Q: The target is a glycosyltransferase family 2 protein from Streptococcus agalactiae: MEKRILVSIIIPIYNSEAYLKECVQSVLQQTHPLIEVILIDDGSTDNSGGICDNLSQEDNRILVFHKKNGGVSSARNLGLDKSTGEFITFVDSDDFVAPNMIEIMLKNLITENADIAEV

The starting nanobody, numbered sequentially along its chain, is: EVQLVESGGGLVQPGGSLRLSCTASGMKFSTNFMGWYRQAPGNQRELAATIDSLGYPDYADSVKGRFTISRDKNTVYLQMNSLKPEDTAVYYCHLEEYYGGRLDSEYWGQGTQVTVSS

A: Every structure and binding outcome here is predicted from a modeled interface, not measured.

Q: The first round is Y98H, in CDR3, where the binder's Tyr98 rests against the target's Leu34. Is it likely to harm binding?

A: Yes, likely very harmful. The model can no longer place the binder reliably. Histidine is smaller and more polar, so it may cover leucine poorly. The starting design remains the running best.

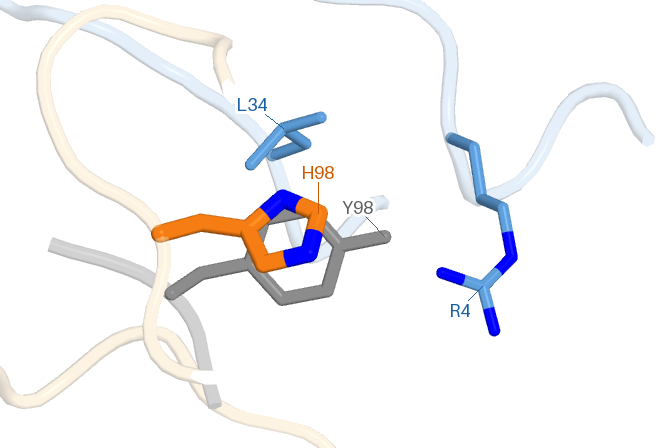
Y98H near the target's Arg4 and Leu34, with the old side chain gray, the new one orange and target residues blue. Here and below, any dashes link polar atoms that lie close in one sampled model; the description keeps to bonds found in a majority of the models.

Q: The binder's Arg102, also in CDR3, hydrogen-bonds to the target's Thr84. If I introduce R102Y with Y98I, at the Leu34 contact, does predicted binding go down?

A: Yes, it drops steeply, and no dependable binding mode emerges. Isoleucine is hydrophobic but lacks tyrosine's broad ring, which may matter, though either edit could be responsible. Neither is kept.

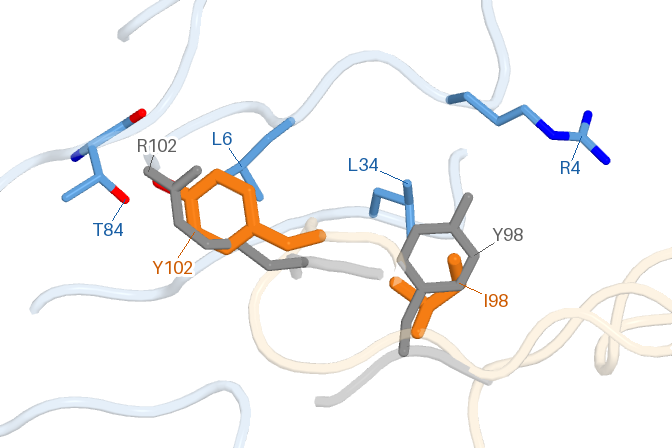
R102Y and Y98I laid onto the earlier design's pose, with the target's Arg4, Leu6, Leu34 and Thr84.

Q: In CDR3, Glu96 forms a salt bridge with the target's Arg4. Does E96Q, with R102D at the Thr84 contact, give better predicted affinity than the running best?

A: No, far poorer, and the binder's placement becomes uncertain. Glutamine removes the charge that paired with Arg4, while aspartate shortens position 102 and reverses its charge. Either could explain the result, and both are discarded.

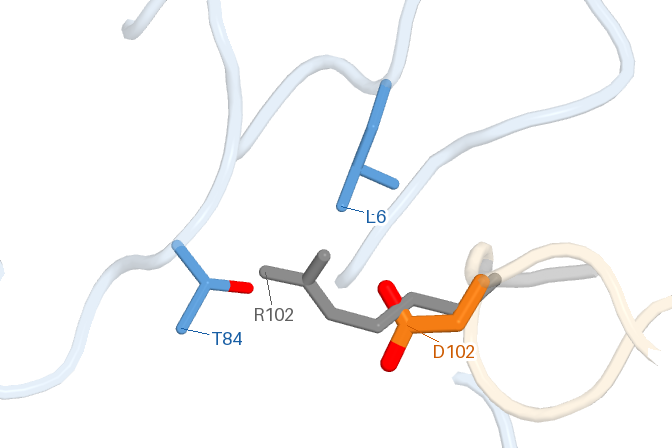
R102D laid onto the earlier design's pose, with the target's Leu6 and Thr84.

Q: Phe33 in CDR1 nestles against the target's Lys3, Arg4, Pro33 and Leu34. Is F33Y likely to be harmful?

A: No, likely neutral. Tyrosine keeps only Arg4 and Leu34. The binder's Asp52 loses its salt bridge to Lys3, while its Asp58 settles against the target's Met1. The added hydroxyl seems to rearrange contacts without net benefit, so phenylalanine stays.

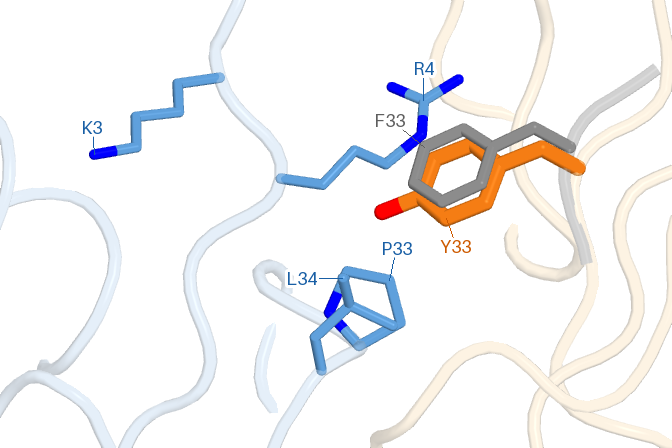
F33Y beside the target's Lys3, Arg4, Pro33 and Leu34.

Q: Gly100 in CDR3 just grazes the target's Asn60. If I introduce G100Y, does predicted binding go down?

A: Yes, it drops, and the model finds no convincing arrangement. The loop may need glycine's flexibility, or lack room for a ring. Glycine stays.

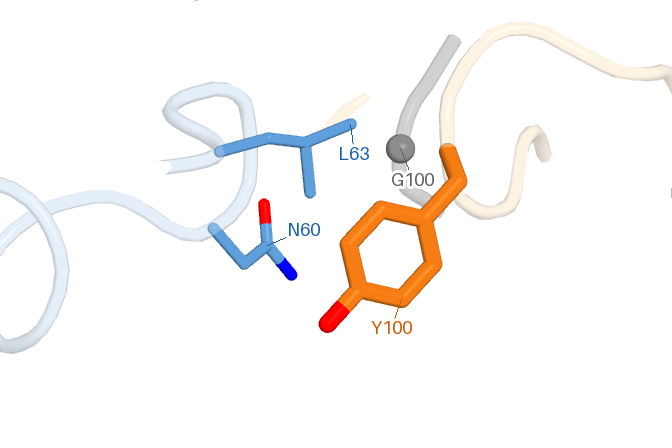
G100Y with the target's Asn60 and Leu63.

Q: In CDR2, Tyr56 leans on the target's Thr31 and Asp58 brushes its Met1. Do Y56G and D58E together improve predicted affinity?

A: Yes, affinity is predicted to improve, making this the running best. Gly56 only skims Lys3, but Glu58 lies against Met1 and Lys3 and forms a salt bridge with Arg4. The binder's Glu96 also nestles against Arg4. Removing the ring may let the loop settle, and the longer acid reaches farther, but this round cannot separate the effects.

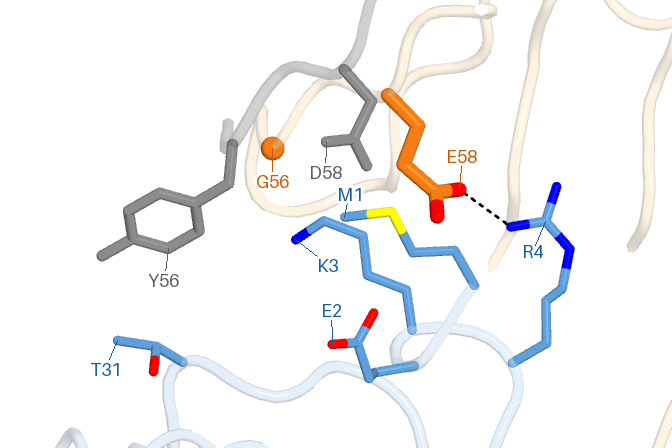
D58E and Y56G with the target's Met1, Glu2, Lys3, Arg4 and Thr31.

Q: Leu54 in CDR2 sits against the target's Thr31 and Pro33. Is L54K likely to be harmful?

A: No, likely beneficial, and it joins the running best. Lysine trades those contacts for a hydrogen bond to the backbone of the target's Gln30, while the binder's Glu96 loses its extra packing with Arg4. A long side chain with a polar tip seems to suit this loop's backbone.

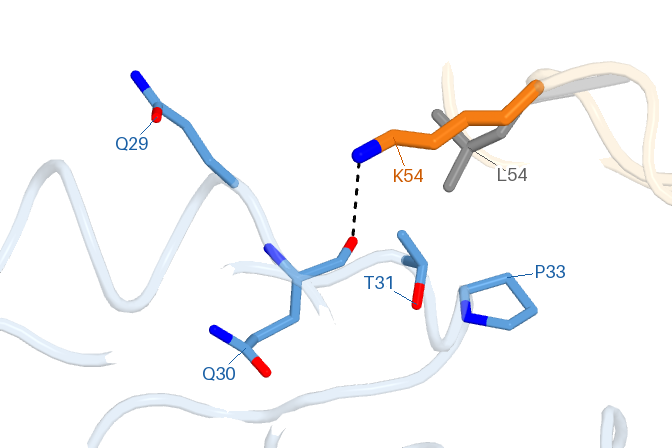
L54K with the target's Gln29, Gln30, Thr31 and Pro33.

Q: Gly56 and Pro57 in CDR2 both touch the target's Lys3 lightly. If I introduce G56Y and P57A, does predicted binding go down?

A: Yes, it drops, so the pair is set aside. Tyrosine regains Thr31, alanine makes no lasting contact, and the binder's Thr50 gains a hydrogen bond to Arg4. However, the salt bridges from Asp52 to Lys3 and from Glu58 to Arg4 disappear. The ring may shift the loop, though the alanine could contribute.

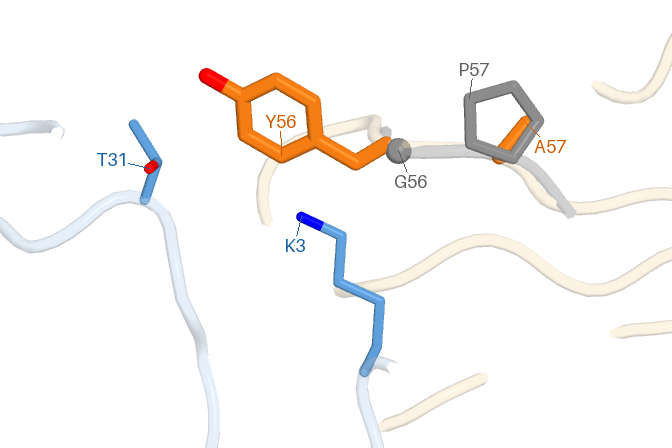
G56Y and P57A with the target's Lys3 and Thr31.

Q: Now P57A, at that light Lys3 contact, comes with R102H, where arginine touches and hydrogen-bonds to the target's Thr84. Is predicted affinity better than the running best's?

A: Yes, better, and both edits carry forward. Histidine keeps the Thr84 hydrogen bond and adds contact with the target's Leu6, which a compact polar ring may suit. Ala57 still grazes Lys3. The binder's Thr50 again bonds to Arg4, although its Lys54 now lies near the target's like-charged Arg61. Neither edit can take sole credit.

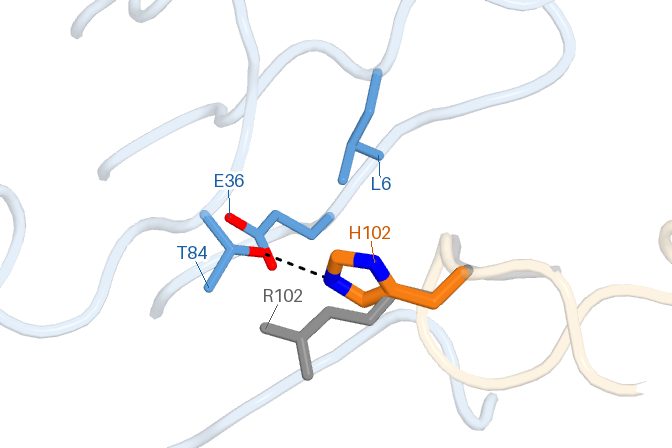
R102H with the target's Leu6, Glu36 and Thr84.

Q: Is G56L, replacing the glycine that skims the target's Lys3, likely to be harmful?

A: Yes, likely harmful, so glycine stays. Leucine only brushes Lys3 and Thr31, and the binder's Asp52 loses its salt bridge, as it did with G56Y. In this remodeled loop, bulk at position 56 seems to disturb neighboring contacts.

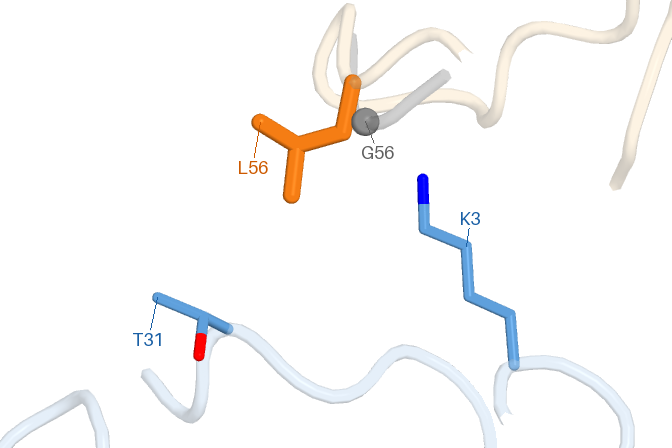
G56L with the target's Lys3 and Thr31.

Q: In CDR2, Asp52 pairs with the target's Lys3 and touches its Pro33, while Ser53 has no consistent contact. If I introduce D52S and S53D, does predicted binding go down?

A: No, it holds steady, and the running best stands. Ser52 keeps Pro33 but loses the salt bridge, and Asp53 merely grazes Pro33. The binder's Phe33 and Glu58 let go of Lys3. Its Lys54 swaps the Gln30 bond for contact with Thr31 and Pro33, perhaps compensating.

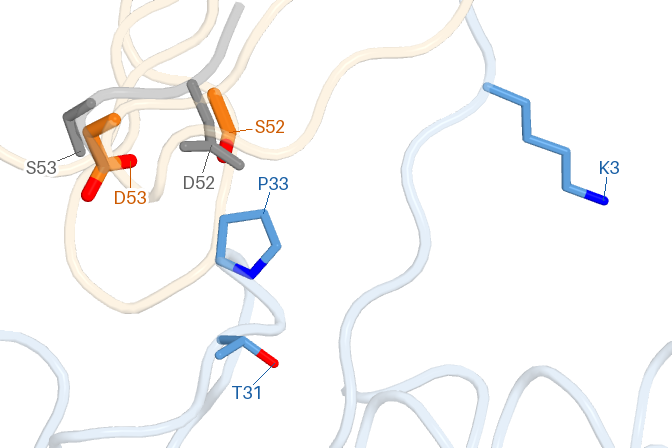
D52S and S53D with the target's Lys3, Thr31 and Pro33.

Q: Does D52S alone, at the same Lys3 and Pro33 contacts, give better predicted affinity?

A: No, about equal, and it is not kept. The salt bridge and the Lys3 contacts of Phe33 and Glu58 go again. Lys54 gains Thr31 and Pro33, and Glu58 approaches the target's like-charged Glu2. The bridge appears dispensable, so its loss alone probably doesn't explain the results at position 56.

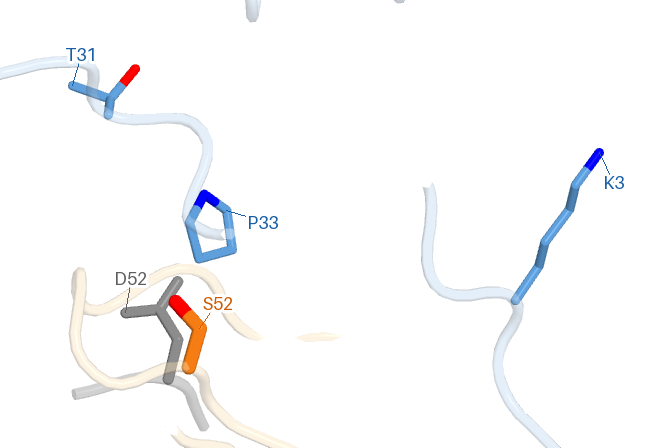
D52S with the target's Lys3, Thr31 and Pro33.

Q: The binder's Glu58 touches the target's Met1 and Lys3, hydrogen-bonds to Met1's backbone and pairs with Arg4. Glu106 in CDR3 has no regular contact. Are E58D and E106D together likely to be harmful?

A: No, likely neutral, and neither is adopted. Asp58 still lies against Met1 and Lys3 but loses the hydrogen bond and salt bridge, while Asp106 stays uninvolved. Glutamate's extra reach seems to add little here, hinting that Y56G mattered in the earlier pair.

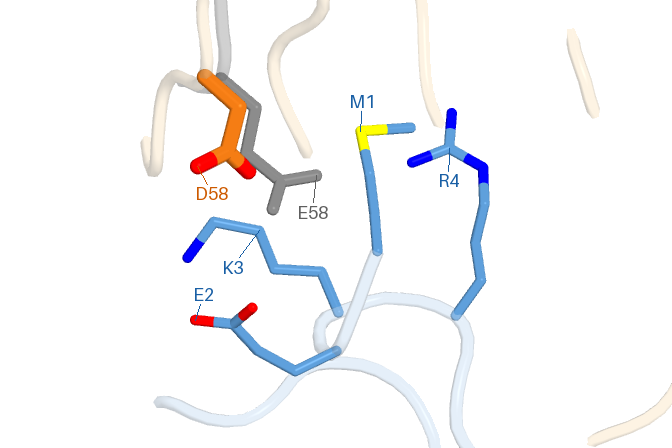
E58D with the target's Met1, Glu2, Lys3 and Arg4.

Q: Ser30 in CDR1 makes no stable contact with the target. If I introduce S30D, does predicted binding go down?

A: No, it holds steady. Aspartate finds no partner either, so the charge probably sits too far away to matter. Serine stays.

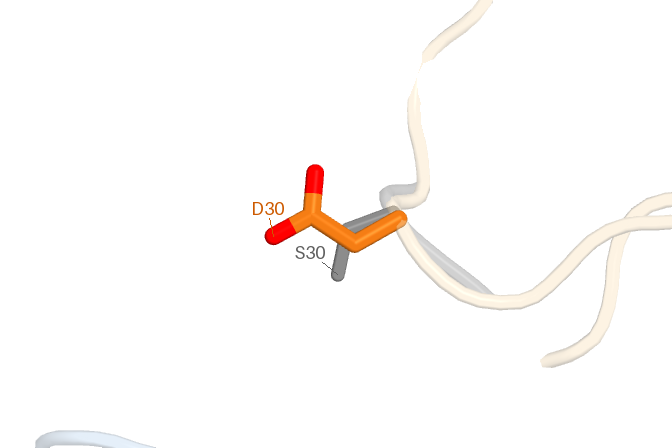
S30D, with no target residue close enough to be drawn.

Q: Does S30D, away from the target, combined with E58D, at the Met1, Lys3 and Arg4 contacts, improve predicted affinity?

A: No, it is about equal, leaving the running best unchanged. Asp30 remains free, and Asp58 again keeps only its packing with Met1 and Lys3. Either acid seems adequate at position 58.

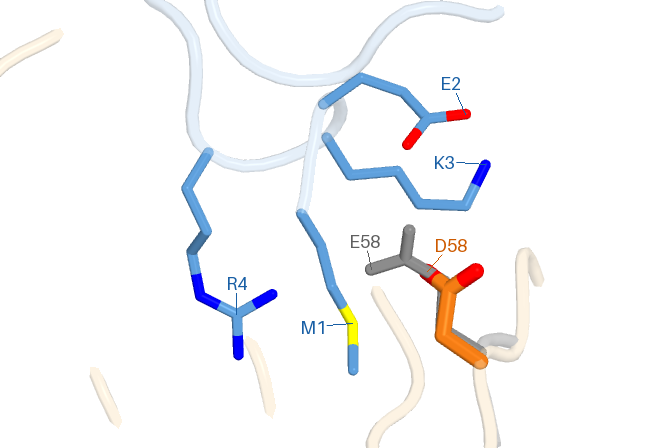
E58D beside the target's Met1, Glu2, Lys3 and Arg4.

Q: Gly56 skims the target's Lys3, and Glu58 engages Met1, Lys3 and Arg4. Are G56K and E58P together likely to be harmful?

A: Yes, likely very harmful, with no trustworthy placement of the binder. Lysine brings bulk and positive charge near Lys3, while proline removes an acid and constrains the backbone. Either could be responsible, and neither is kept.

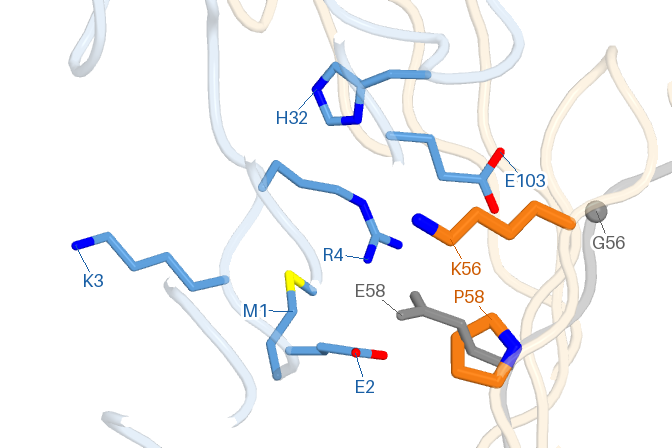
E58P and G56K with the target's Met1, Glu2, Lys3, Arg4, His32 and Glu103.

Q: Which design is best overall?

A: The one carrying L54K, Y56G, P57A, D58E and R102H. It is predicted to bind far better than the start, with moderate confidence in its interface. Its sequence is: EVQLVESGGGLVQPGGSLRLSCTASGMKFSTNFMGWYRQAPGNQRELAATIDSKGGAEYADSVKGRFTISRDKNTVYLQMNSLKPEDTAVYYCHLEEYYGGHLDSEYWGQGTQVTVSS

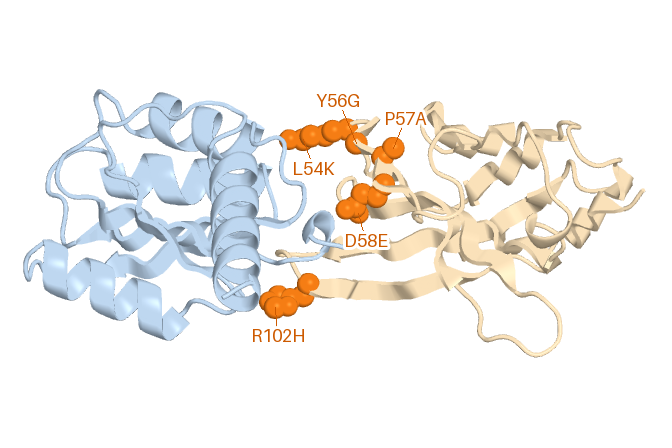
The final complex, with the target pale blue, the binder pale orange and side chains that differ from the start as orange spheres.

Q: What does this target want from a binder?

A: The predictions favor acidic and polar groups around the target's Lys3 and Arg4, supplied by the binder's Glu96, Thr50, Asp52 and Glu58. Serine can serve at 52 and aspartate at 58, so not every salt bridge is essential. They favor aromatic cover for the target's Pro33 and Leu34, from the binder's Phe33 and Tyr98, with tyrosine also tolerated at 33.

Around that core, the favored binder has Lys54 reaching the target's Gln30 backbone, and His102, introduced alongside Ala57, meeting Leu6 and Thr84. Its Tyr99 and Gly100 engage Asn60, the glycine through its backbone, and framework Leu47 touches Met1.

The predictions argue against replacing the glycines at 56 and 100 with bulky residues, and against histidine at 98. Removing the acid at 96 or 58 also looks risky, though each was tested only alongside another edit.